# Side-chain swaps in a nanobody against Emticicia NlpE

The target was the copper resistance protein NlpE from Emticicia.

Target sequence: MKNTMLILILSFAYFVAYSQKGGVENEPYSTTSSKPFPSGKDVYGIFEGRGACQELAAVLKREVSADCYKTKWSLYLYQNPDTQAPATYVLEGSFYRQAIRKGNWRMTKGTKSDPDDIVFELEADNQQTIYLMKGDDNVLFFLDNDKNILTGNEHFNYTLNRVQKKLVE

Starting nanobody, numbered sequentially along the chain: QVQLQESGGGLVQAGGSLRLSCKASGITFSESNMTWYRQAPGKERELVALISSDDYIFTVDSVKGRFTISRDNVQNTVYLEMNNLKPEDTAVYYCNAYDLDSEGEYWGQGTQVTVSS

Backbone model:
Amino acid sequence: MKNTMLILILSFAYFVAYSQKGGVENEPYSTTSSKPFPSGKDVYGIFEGRGACQELAAVLKREVSADCYKTKWSLYLYQNPDTQAPATYVLEGSFYRQAIRKGNWRMTKGTKSDPDDIVFELEADNQQTIYLMKGDDNVLFFLDNDKNILTGNEHFNYTLNRVQKKLVE
Amino acid sequence: QVQLQESGGGLVQAGGSLRLSCKASGITFSESNMTWYRQAPGKERELVALISSDDYIFTVDSVKGRFTISRDNVQNTVYLEMNNLKPEDTAVYYCNAYDLDSEGEYWGQGTQVTVSS
């Protein structure tokens, strides 16, 4: 029993580290030759995050397979390059691999906890709006449909973290 | 490779204080969002506090005013100062890092905090 506990602890640590890093480790994002990265004054930011599949599916009013465990998202936010007003967005990843989610986004104010919090609203035709609270330029927090921050889950935070990419200015 | 090592947990009486530390290696610490999570027995893991790479701080309402997150980019360490501890704060506390430079997410092994009444 004690040896089983030690093995589980080590396996858990390896599992977490491996699953969090395994897909990115061998293919650095910083290449000068490869990818059509969005760049320039019309890009507000690019964010990545993971979340709990069943909980996010419920918020988005989507049915998912019972074995859906985790989401992985990449969010591209675009702005008017002269005014910096919100424009369009692209959301790729879980739920959106076959049909990439696109639409307009806007800034509003107010979460359940604080009327001065900045909220990003990601709209799409015939789909539940996605609500995100802005922390700063580096982190967004996923909100439920009542604009409560989602903070309690087994293995996942509900954050989207800004990614650094080598972009041509 | 990446290591996050928590320390500073232990047994404390209600009303007491603890300071948790998480020392990081193998990440670009100054370009990382650092987060403390906790998990009580039989409960889901929950966010407690986050400090971004630009020192933005978020703290959940249940511990606001009692817990303070901070970072030291020279020592590559994030801290959680826990004051006025209550029995409901009893949990394993986990350090989490999202390295914005490498786009990797990492977890520590956790440190036990037990608050006796």
């Amino acid at each position: 029993m004690k040896n089983t506990m030690l093995i589980l602890i080590l396996s858990f640590a390896y599992f977490v580290a491996y699953s969090q890093k395994g897909g990115v480790e061998n293919e650095p994002y910083s290449t000068t030759s490869s990818k059509p990265f969005p760049s320039g004054k019309d890009v507000y930011g690019i964010f990545e995050g993971r979340g709990a599949c069943q909980e996010l599916a419920a918020v988005l009013k989507r049915e998912v397979s019972a074995d859906c465990y985790k989401t992985k998202w990449s969010l591209y936010l675009y702005q008017n390059p002269d005014t910096q007003a919100p424009a369009t967005y692209v959301l790729e990843g879980s739920f959106y691999r076959q049909a990439i989610r696109k639409g307009n986004w806007r800034m509003t104010k107010g979460t359940k906890s604080d009327p001065d919090d900045i909220v990003f609203e990601l709209e799409a035709d015939n789909q539940q709006t996605i609500y995100l609270m802005k922390g700063d330029d580096n982190v967004l927090f996923f909100l439920d449909n009542d604009k409560n921050i989602l903070t309690g889950n087994e293995h996942f935070n509900y954050t989207l973290n800004r990614v650094q990419k080598k972009l041509v200015e | 490779q990446v290591q996050l090592q928590e320390s500073g947990g232990g047994l404390v009486q209600a009303g007491g204080s603890l300071r948790l530390s998480c020392k990081a290696s193998g990440i670009t610490f100054s370009e990382s969002n650092m987060t403390w999570y906790r998990q009580a027995p039989g409960k889901e893991r929950e966010l407690v506090a986050l400090i971004s790479s630009d020192d933005y701080i978020f703290t959940v309402d249940s511990v606001k005013g009692r817990f303070t997150i901070s970072r030291d980019n020279v020592q590559n360490t994030v801290y959680l100062e826990m004051n006025n501890l209550k029995p409901e704060d009893t949990a394993v506390y986990y350090c989490n890092a999202y390295d914005l430079d490498s786009e990797g997410e990492y977890w520590g092994q956790g440190t036990q905090v037990t608050v006796s009444s």

All structures and outcomes here come from computed predictions of the interface, and no affinity was measured.

## CDR3 and the aromatic contacts of CDR2

The first trial was Glu105→Leu in the binder's CDR3, where the glutamate grazed target Arg50 and Asn157. The swap was expected to lower affinity for the target. The variant could not be placed reliably, perhaps because leucine removed a negative charge that complemented the arginine. The starting design remained the current lead.

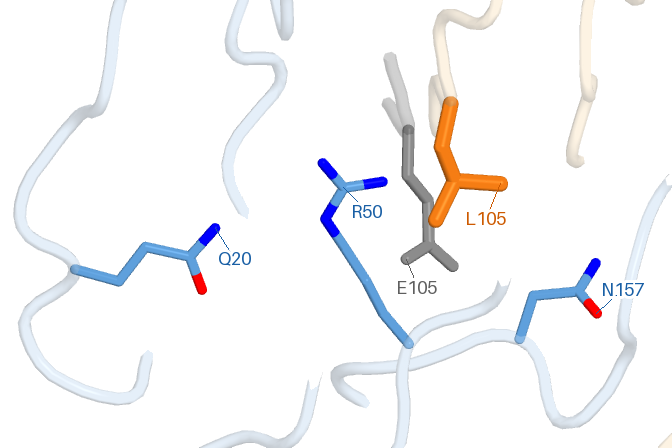
Glu105→Leu near target Arg50 and Asn157, with the old side chain in gray, the new one in orange and target residues in blue. Dashes in these pictures mark polar contacts in a single prediction; the description keeps to bonds found in a majority of the models.

Tyr56→His altered a CDR2 ring that lay against target Gly135, Asp136, Val139 and Phe141. The computed verdict was a probable severe impairment, and the swap was dropped. No dependable pose emerged. The smaller, more polar histidine may have been a poor cover for this largely nonpolar patch.

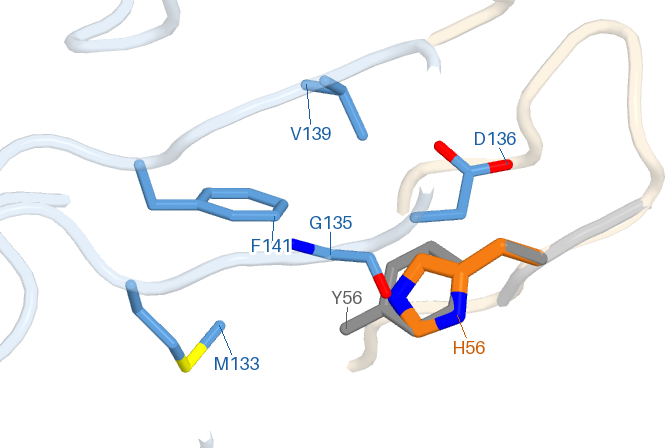
Tyr56→His laid onto the earlier pose, with target Gly135, Asp136, Val139 and Phe141.

In CDR3, Leu100→Met replaced a side chain resting on target Asn138, Asn161 and Arg162. It was predicted to strengthen binding, and the variant became the current lead. Methionine stayed against Asn138 and Arg162 but no longer leaned on Asn161. Its unbranched, flexible chain may have fitted more easily among these polar residues.

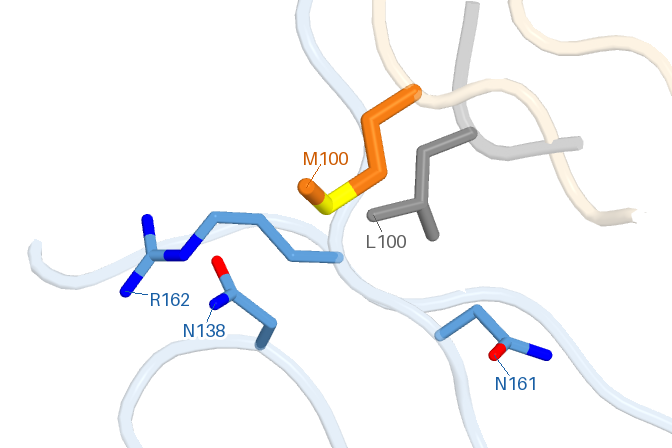
Leu100→Met with target Asn138, Asn161 and Arg162.

Tyr56→Leu/Glu105→Ile changed both the ring on the target's Val139 and Phe141 patch and the glutamate at the fringe of target Arg50. One would expect this variant to bind far more weakly than the current lead, and it was discarded. Its position on the target was uncertain. Losing the flat ring or the charge could each have hurt, and the trial did not separate them.

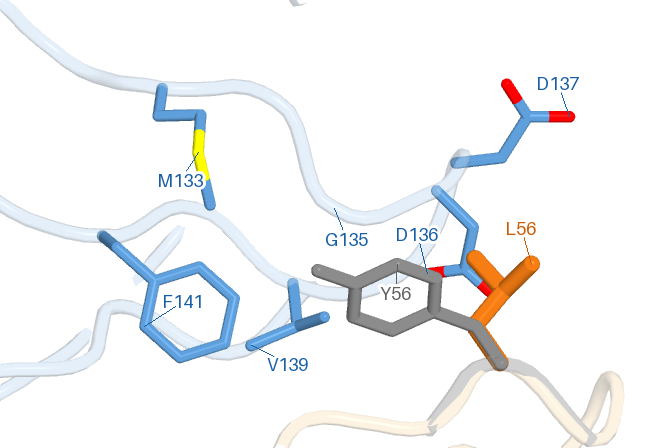
Tyr56→Leu laid onto the earlier pose, with target Gly135, Asp136, Val139 and Phe141.

## The polar edge at target Asp136 and Asn138

Asp54→Ser removed a CDR2 carboxylate that hydrogen-bonded to target Asn138 while sitting close to the like-charged target Asp136. With serine in place, the modelled binder appeared to underperform the current lead, which was retained. Serine kept the bond to Asn138 and removed the apparent repulsion, so the contacts did not explain the decline.

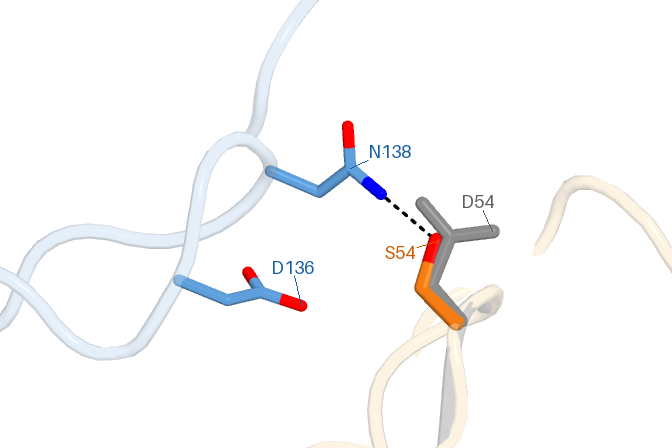
Asp54→Ser with target Asp136 and Asn138, the old binder laid onto the new pose.

Asn33→Ser/Phe58→Met spanned CDR1 and CDR2. The asparagine hydrogen-bonded to the backbone of target Asn138 and to Asn161, and the phenylalanine sat on target Phe141 and Ile149. The pair was expected to lower affinity sharply and was not kept. No trustworthy complex was obtained. Serine may have been too short to bridge the target asparagines, and methionine lacked a ring to set against Phe141, but neither swap was tested alone.

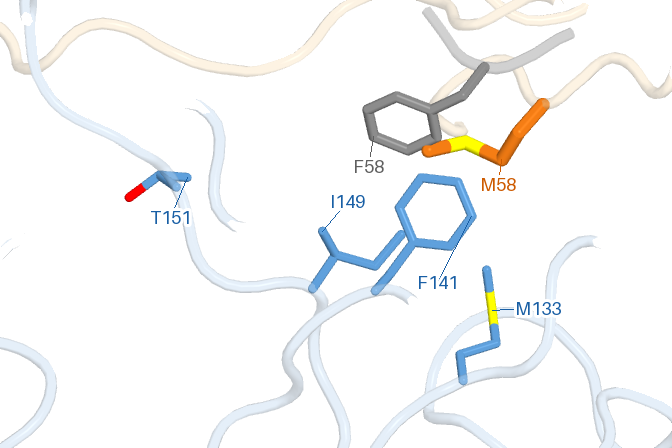
Phe58→Met with target Met133, Phe141 and Ile149.

Asp54→Tyr revisited the aspartate beside target Asp136 and Asn138. The prediction was a probable major impairment, leaving the current lead in place. The model found no convincing pose. A bulky ring may have been hard to accommodate at this polar edge.

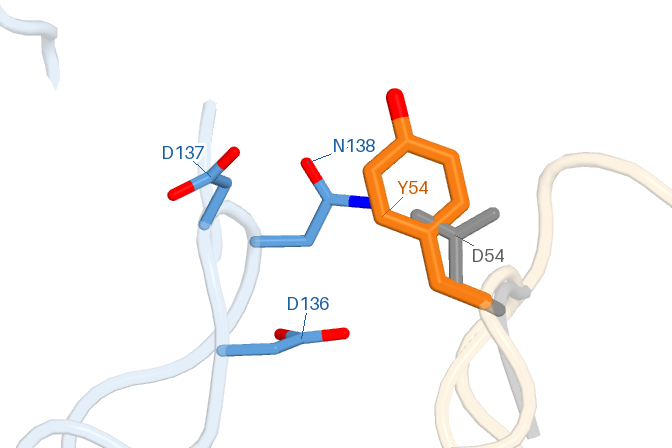
Asp54→Tyr with target Asp136, Asp137 and Asn138.

Ser52→Arg/Asp101→Asn replaced a CDR2 serine hydrogen-bonded to target Asp136 and a CDR3 aspartate that only brushed target Gln164. Together they were predicted to weaken binding greatly, and both were set aside. The binding mode was left unresolved. Arginine could in principle pair with Asp136, but it may have needed more room than the serine site offered. The share due to Asp101→Asn was unknown.

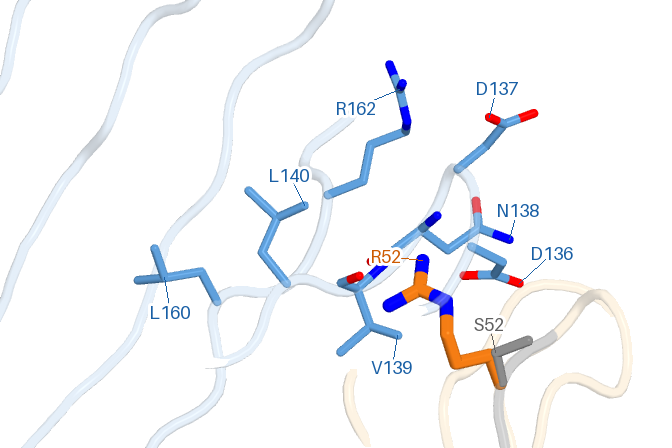
Ser52→Arg laid onto the earlier pose, with target Asp136, Asn138 and Val139.

## CDR3 along target residues 161 to 165

Asp101→Ile put a branched hydrocarbon in place of the aspartate at the margin of target Gln164. One would expect this variant to bind more tightly than the current lead, and it took over that role. The pose shifted, and isoleucine made only glancing contact with Gln164 and Lys165. Such light contact did not account for the gain, which may have come from a change in how the loop sat.

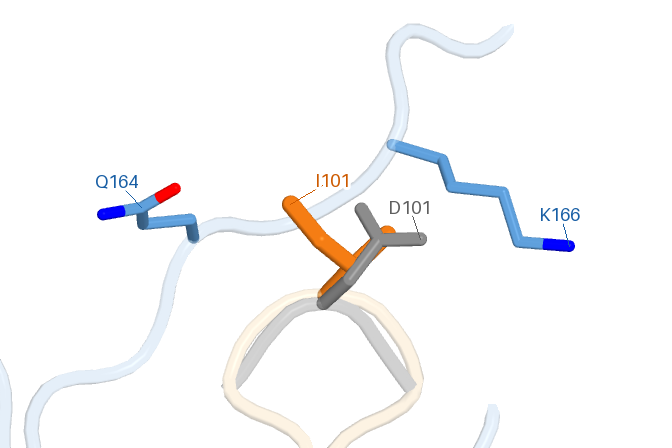
Asp101→Ile with target Gln164 and Lys166, the old binder laid onto the new pose.

Asp54→Glu/Glu103→Gln lengthened the acid bonded to target Asn138 and neutralized a CDR3 glutamate that lay on target Val163, near the like-charged Glu48. With both in place, the modelled binder appeared to match the current lead, and neither was adopted. In a shifted pose, Gln103 hydrogen-bonded to Glu48 and rested on target Phe37 and Val163, while Glu54 merely skimmed Asp136 and Asn138. Hydrogen bonds from binder Arg45 to target Asn153 and from binder Glu105 to target Asn157 were lost, so gains and losses may have cancelled.

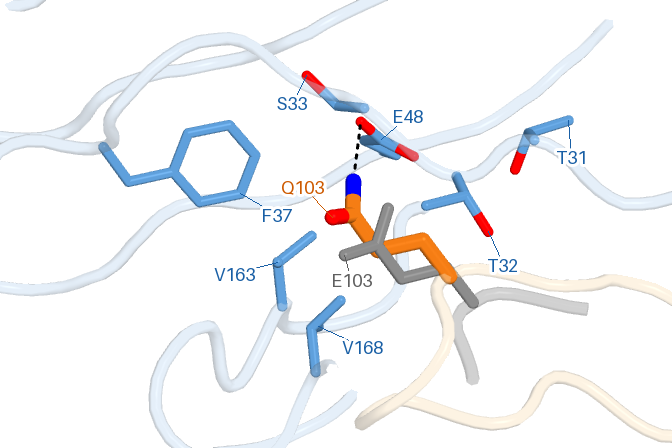
Glu103→Gln with target Phe37, Glu48 and Val163.

Met100→Tyr enlarged a residue that lay against target Asn138 and Arg162 and, in the current lead, shared a backbone hydrogen bond with target Gln164. The swap was expected to lower affinity substantially, so methionine stayed. Tyrosine hydrogen-bonded to Asn161 and the Asn138 backbone and reached Lys165, but the binder moved. Binder Asn33 lost its own bond to the Asn138 backbone, the backbone links to target Gln164 and Asn153 disappeared, and binder Glu44 came near the like-charged target Glu55. The ring seemed to have made its contacts at the expense of the wider interface.

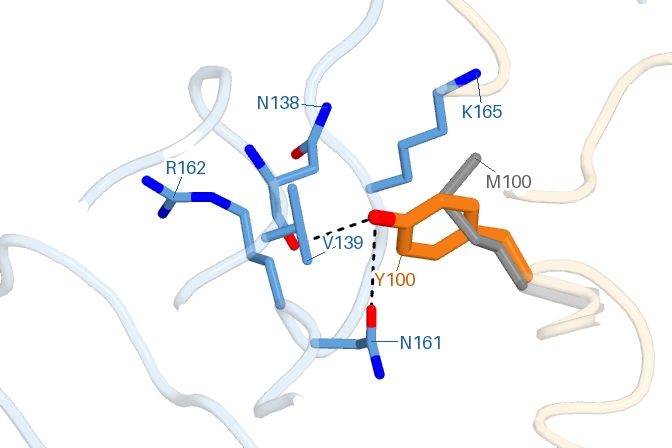
Met100→Tyr with target Asn138, Asn161, Arg162 and Lys165, the old binder laid onto the new pose.

## CDR2 and the surface around target Phe141

Asp55→Gly removed a CDR2 side chain that had no persistent contact with the target. The computed result was a probable wash, and the current lead stood. Glycine also stayed clear of the target, although the pose moved and binder Tyr37 gained a hydrogen bond to target Asn157. This aspartate probably contributed little to the interface.

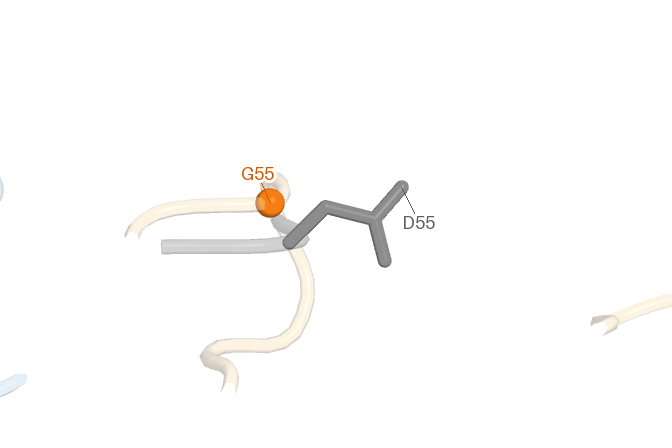
Asp55→Gly, with no target residue close enough to be drawn.

Ser52→Lys exchanged the hydroxyl bonded to target Asp136 for a long, positively charged chain. It was predicted to weaken binding drastically and was not carried forward. As in the arginine variant, the binder found no reliable placement. With lysine tested alone, the result suggested that a compact hydrogen-bonding group mattered more here than an opposite charge.

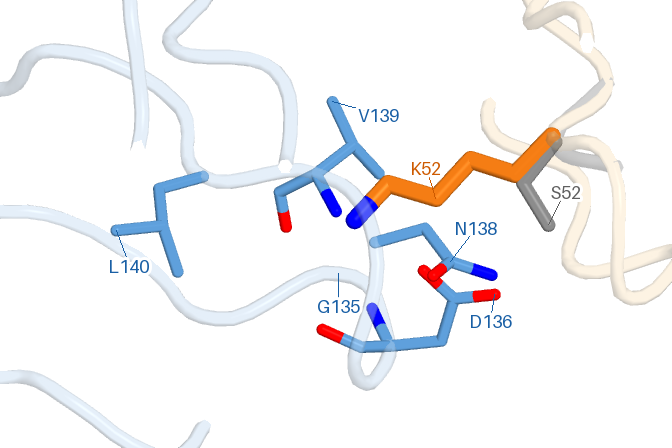
Ser52→Lys laid onto the earlier pose, with target Asp136, Asn138 and Val139.

Phe58→Tyr added a hydroxyl to the ring lying on target Met133, Phe141 and Ile149. One would expect the variant to bind about as tightly as the current lead, which kept its phenylalanine. Tyrosine held on to Phe141 and Ile149 but not Met133, and backbone bonds from binder Arg45 and Leu47 to target Asn153 and Thr151, respectively, lapsed. The retained ring apparently supplied most of what this site needed.

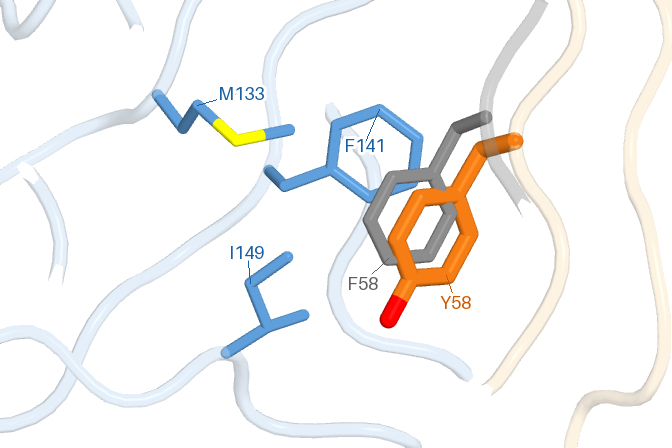
Phe58→Tyr with target Met133, Phe141 and Ile149.

Tyr56→Phe took the hydroxyl off the ring covering target Gly135, Asp136, Val139 and Phe141. So modified, the binder appeared in the model to equal the current lead, and tyrosine was retained. Phenylalanine covered the same residues in a shifted pose, with binder Tyr37 replacing Glu105 as the hydrogen-bond partner of target Asn157. Set beside the histidine and leucine variants, this suggested that a large, nonpolar aromatic face was the useful feature.

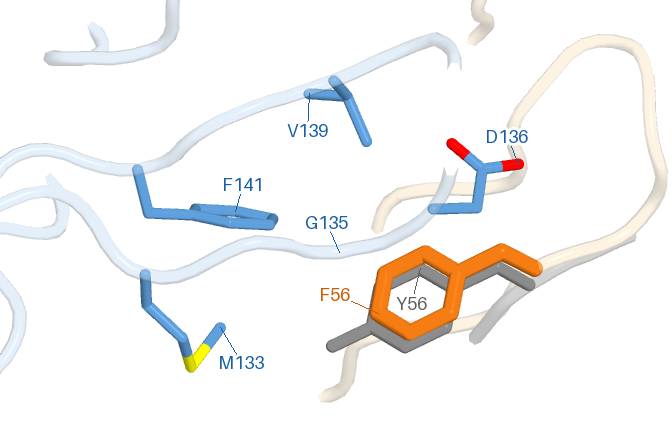
Tyr56→Phe with target Gly135, Asp136, Val139 and Phe141.

## CDR3 near target Glu48

Tyr98→Phe/Glu103→Gly altered a tyrosine that hydrogen-bonded to target Glu48 and lay on Asn161, along with the glutamate resting on target Val163 close to Glu48. The pair was expected to raise affinity, and the variant became the current lead. The binder repositioned, with Phe98 nestled against target Tyr29, Glu48, Asn161 and Val163, and Gly103 only just reaching Tyr29 and Val163. Contacts from binder Glu44 and Arg45 to target Asn153 and Glu154 were given up. Broader ring packing and relief of charge repulsion were both plausible causes, but neither swap could be credited alone.

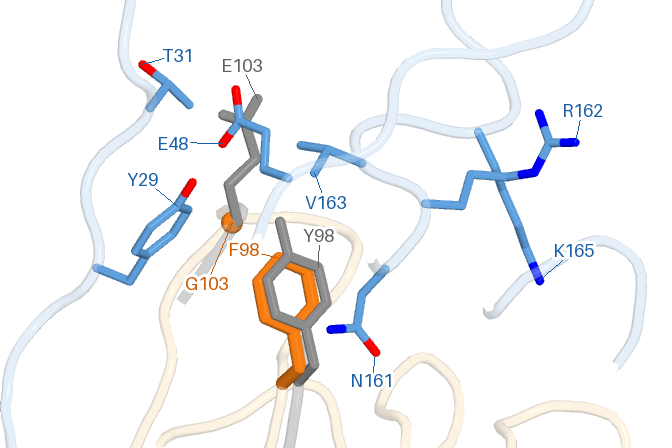
Tyr98→Phe/Glu103→Gly with target Tyr29, Glu48, Asn161 and Val163.

## The interface as a whole

The best design overall carried Tyr98→Phe/Leu100→Met/Asp101→Ile/Glu103→Gly, all in CDR3. It was predicted to bind far better than the starting nanobody, with a confidently modelled interface. Binder Glu105 now formed a salt bridge with target Arg50, and binder Tyr106 lay against target Asn26 and Pro28.

Final sequence: QVQLQESGGGLVQAGGSLRLSCKASGITFSESNMTWYRQAPGKERELVALISSDDYIFTVDSVKGRFTISRDNVQNTVYLEMNNLKPEDTAVYYCNAFDMISGGEYWGQGTQVTVSS

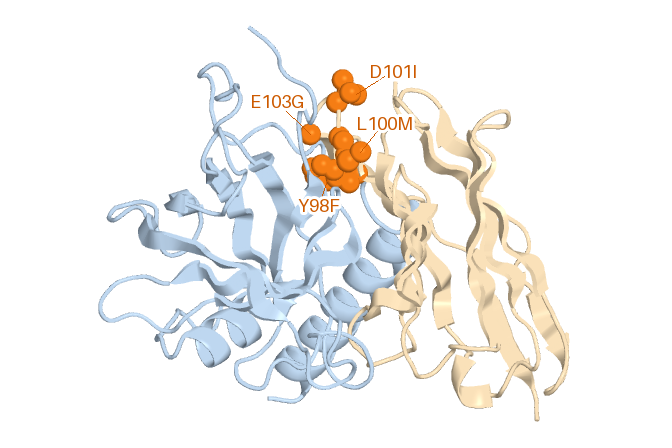
The final complex, with the target in pale blue, the binder in pale orange and side chains that differ from the start as orange spheres.

The predictions favored a binder that covered the target's Val139, Phe141 and Ile149 surface with Leu50 and aromatic rings at 56 and 58, where phenylalanine and tyrosine served about equally. Beside that surface, they favored compact polar residues: binder Ser52 facing target Asp136, and binder Asn33, Ser53 and Asp54 bonded to target Asn138. In CDR3, they favored flexible methionine at 100, isoleucine at 101, phenylalanine at 98 together with glycine at 103 near target Glu48, and glutamate at 105 opposite target Arg50.

The predictions argued against long basic chains at binder position 52, serine or tyrosine at 54, histidine at 56, tyrosine at 100 and leucine at 105. Variants with serine at 33 and methionine at 58, or leucine at 56 and isoleucine at 105, also fared badly, though only as pairs. Removing an apparent charge conflict or adding a hydrogen bond did not by itself assure better predicted binding.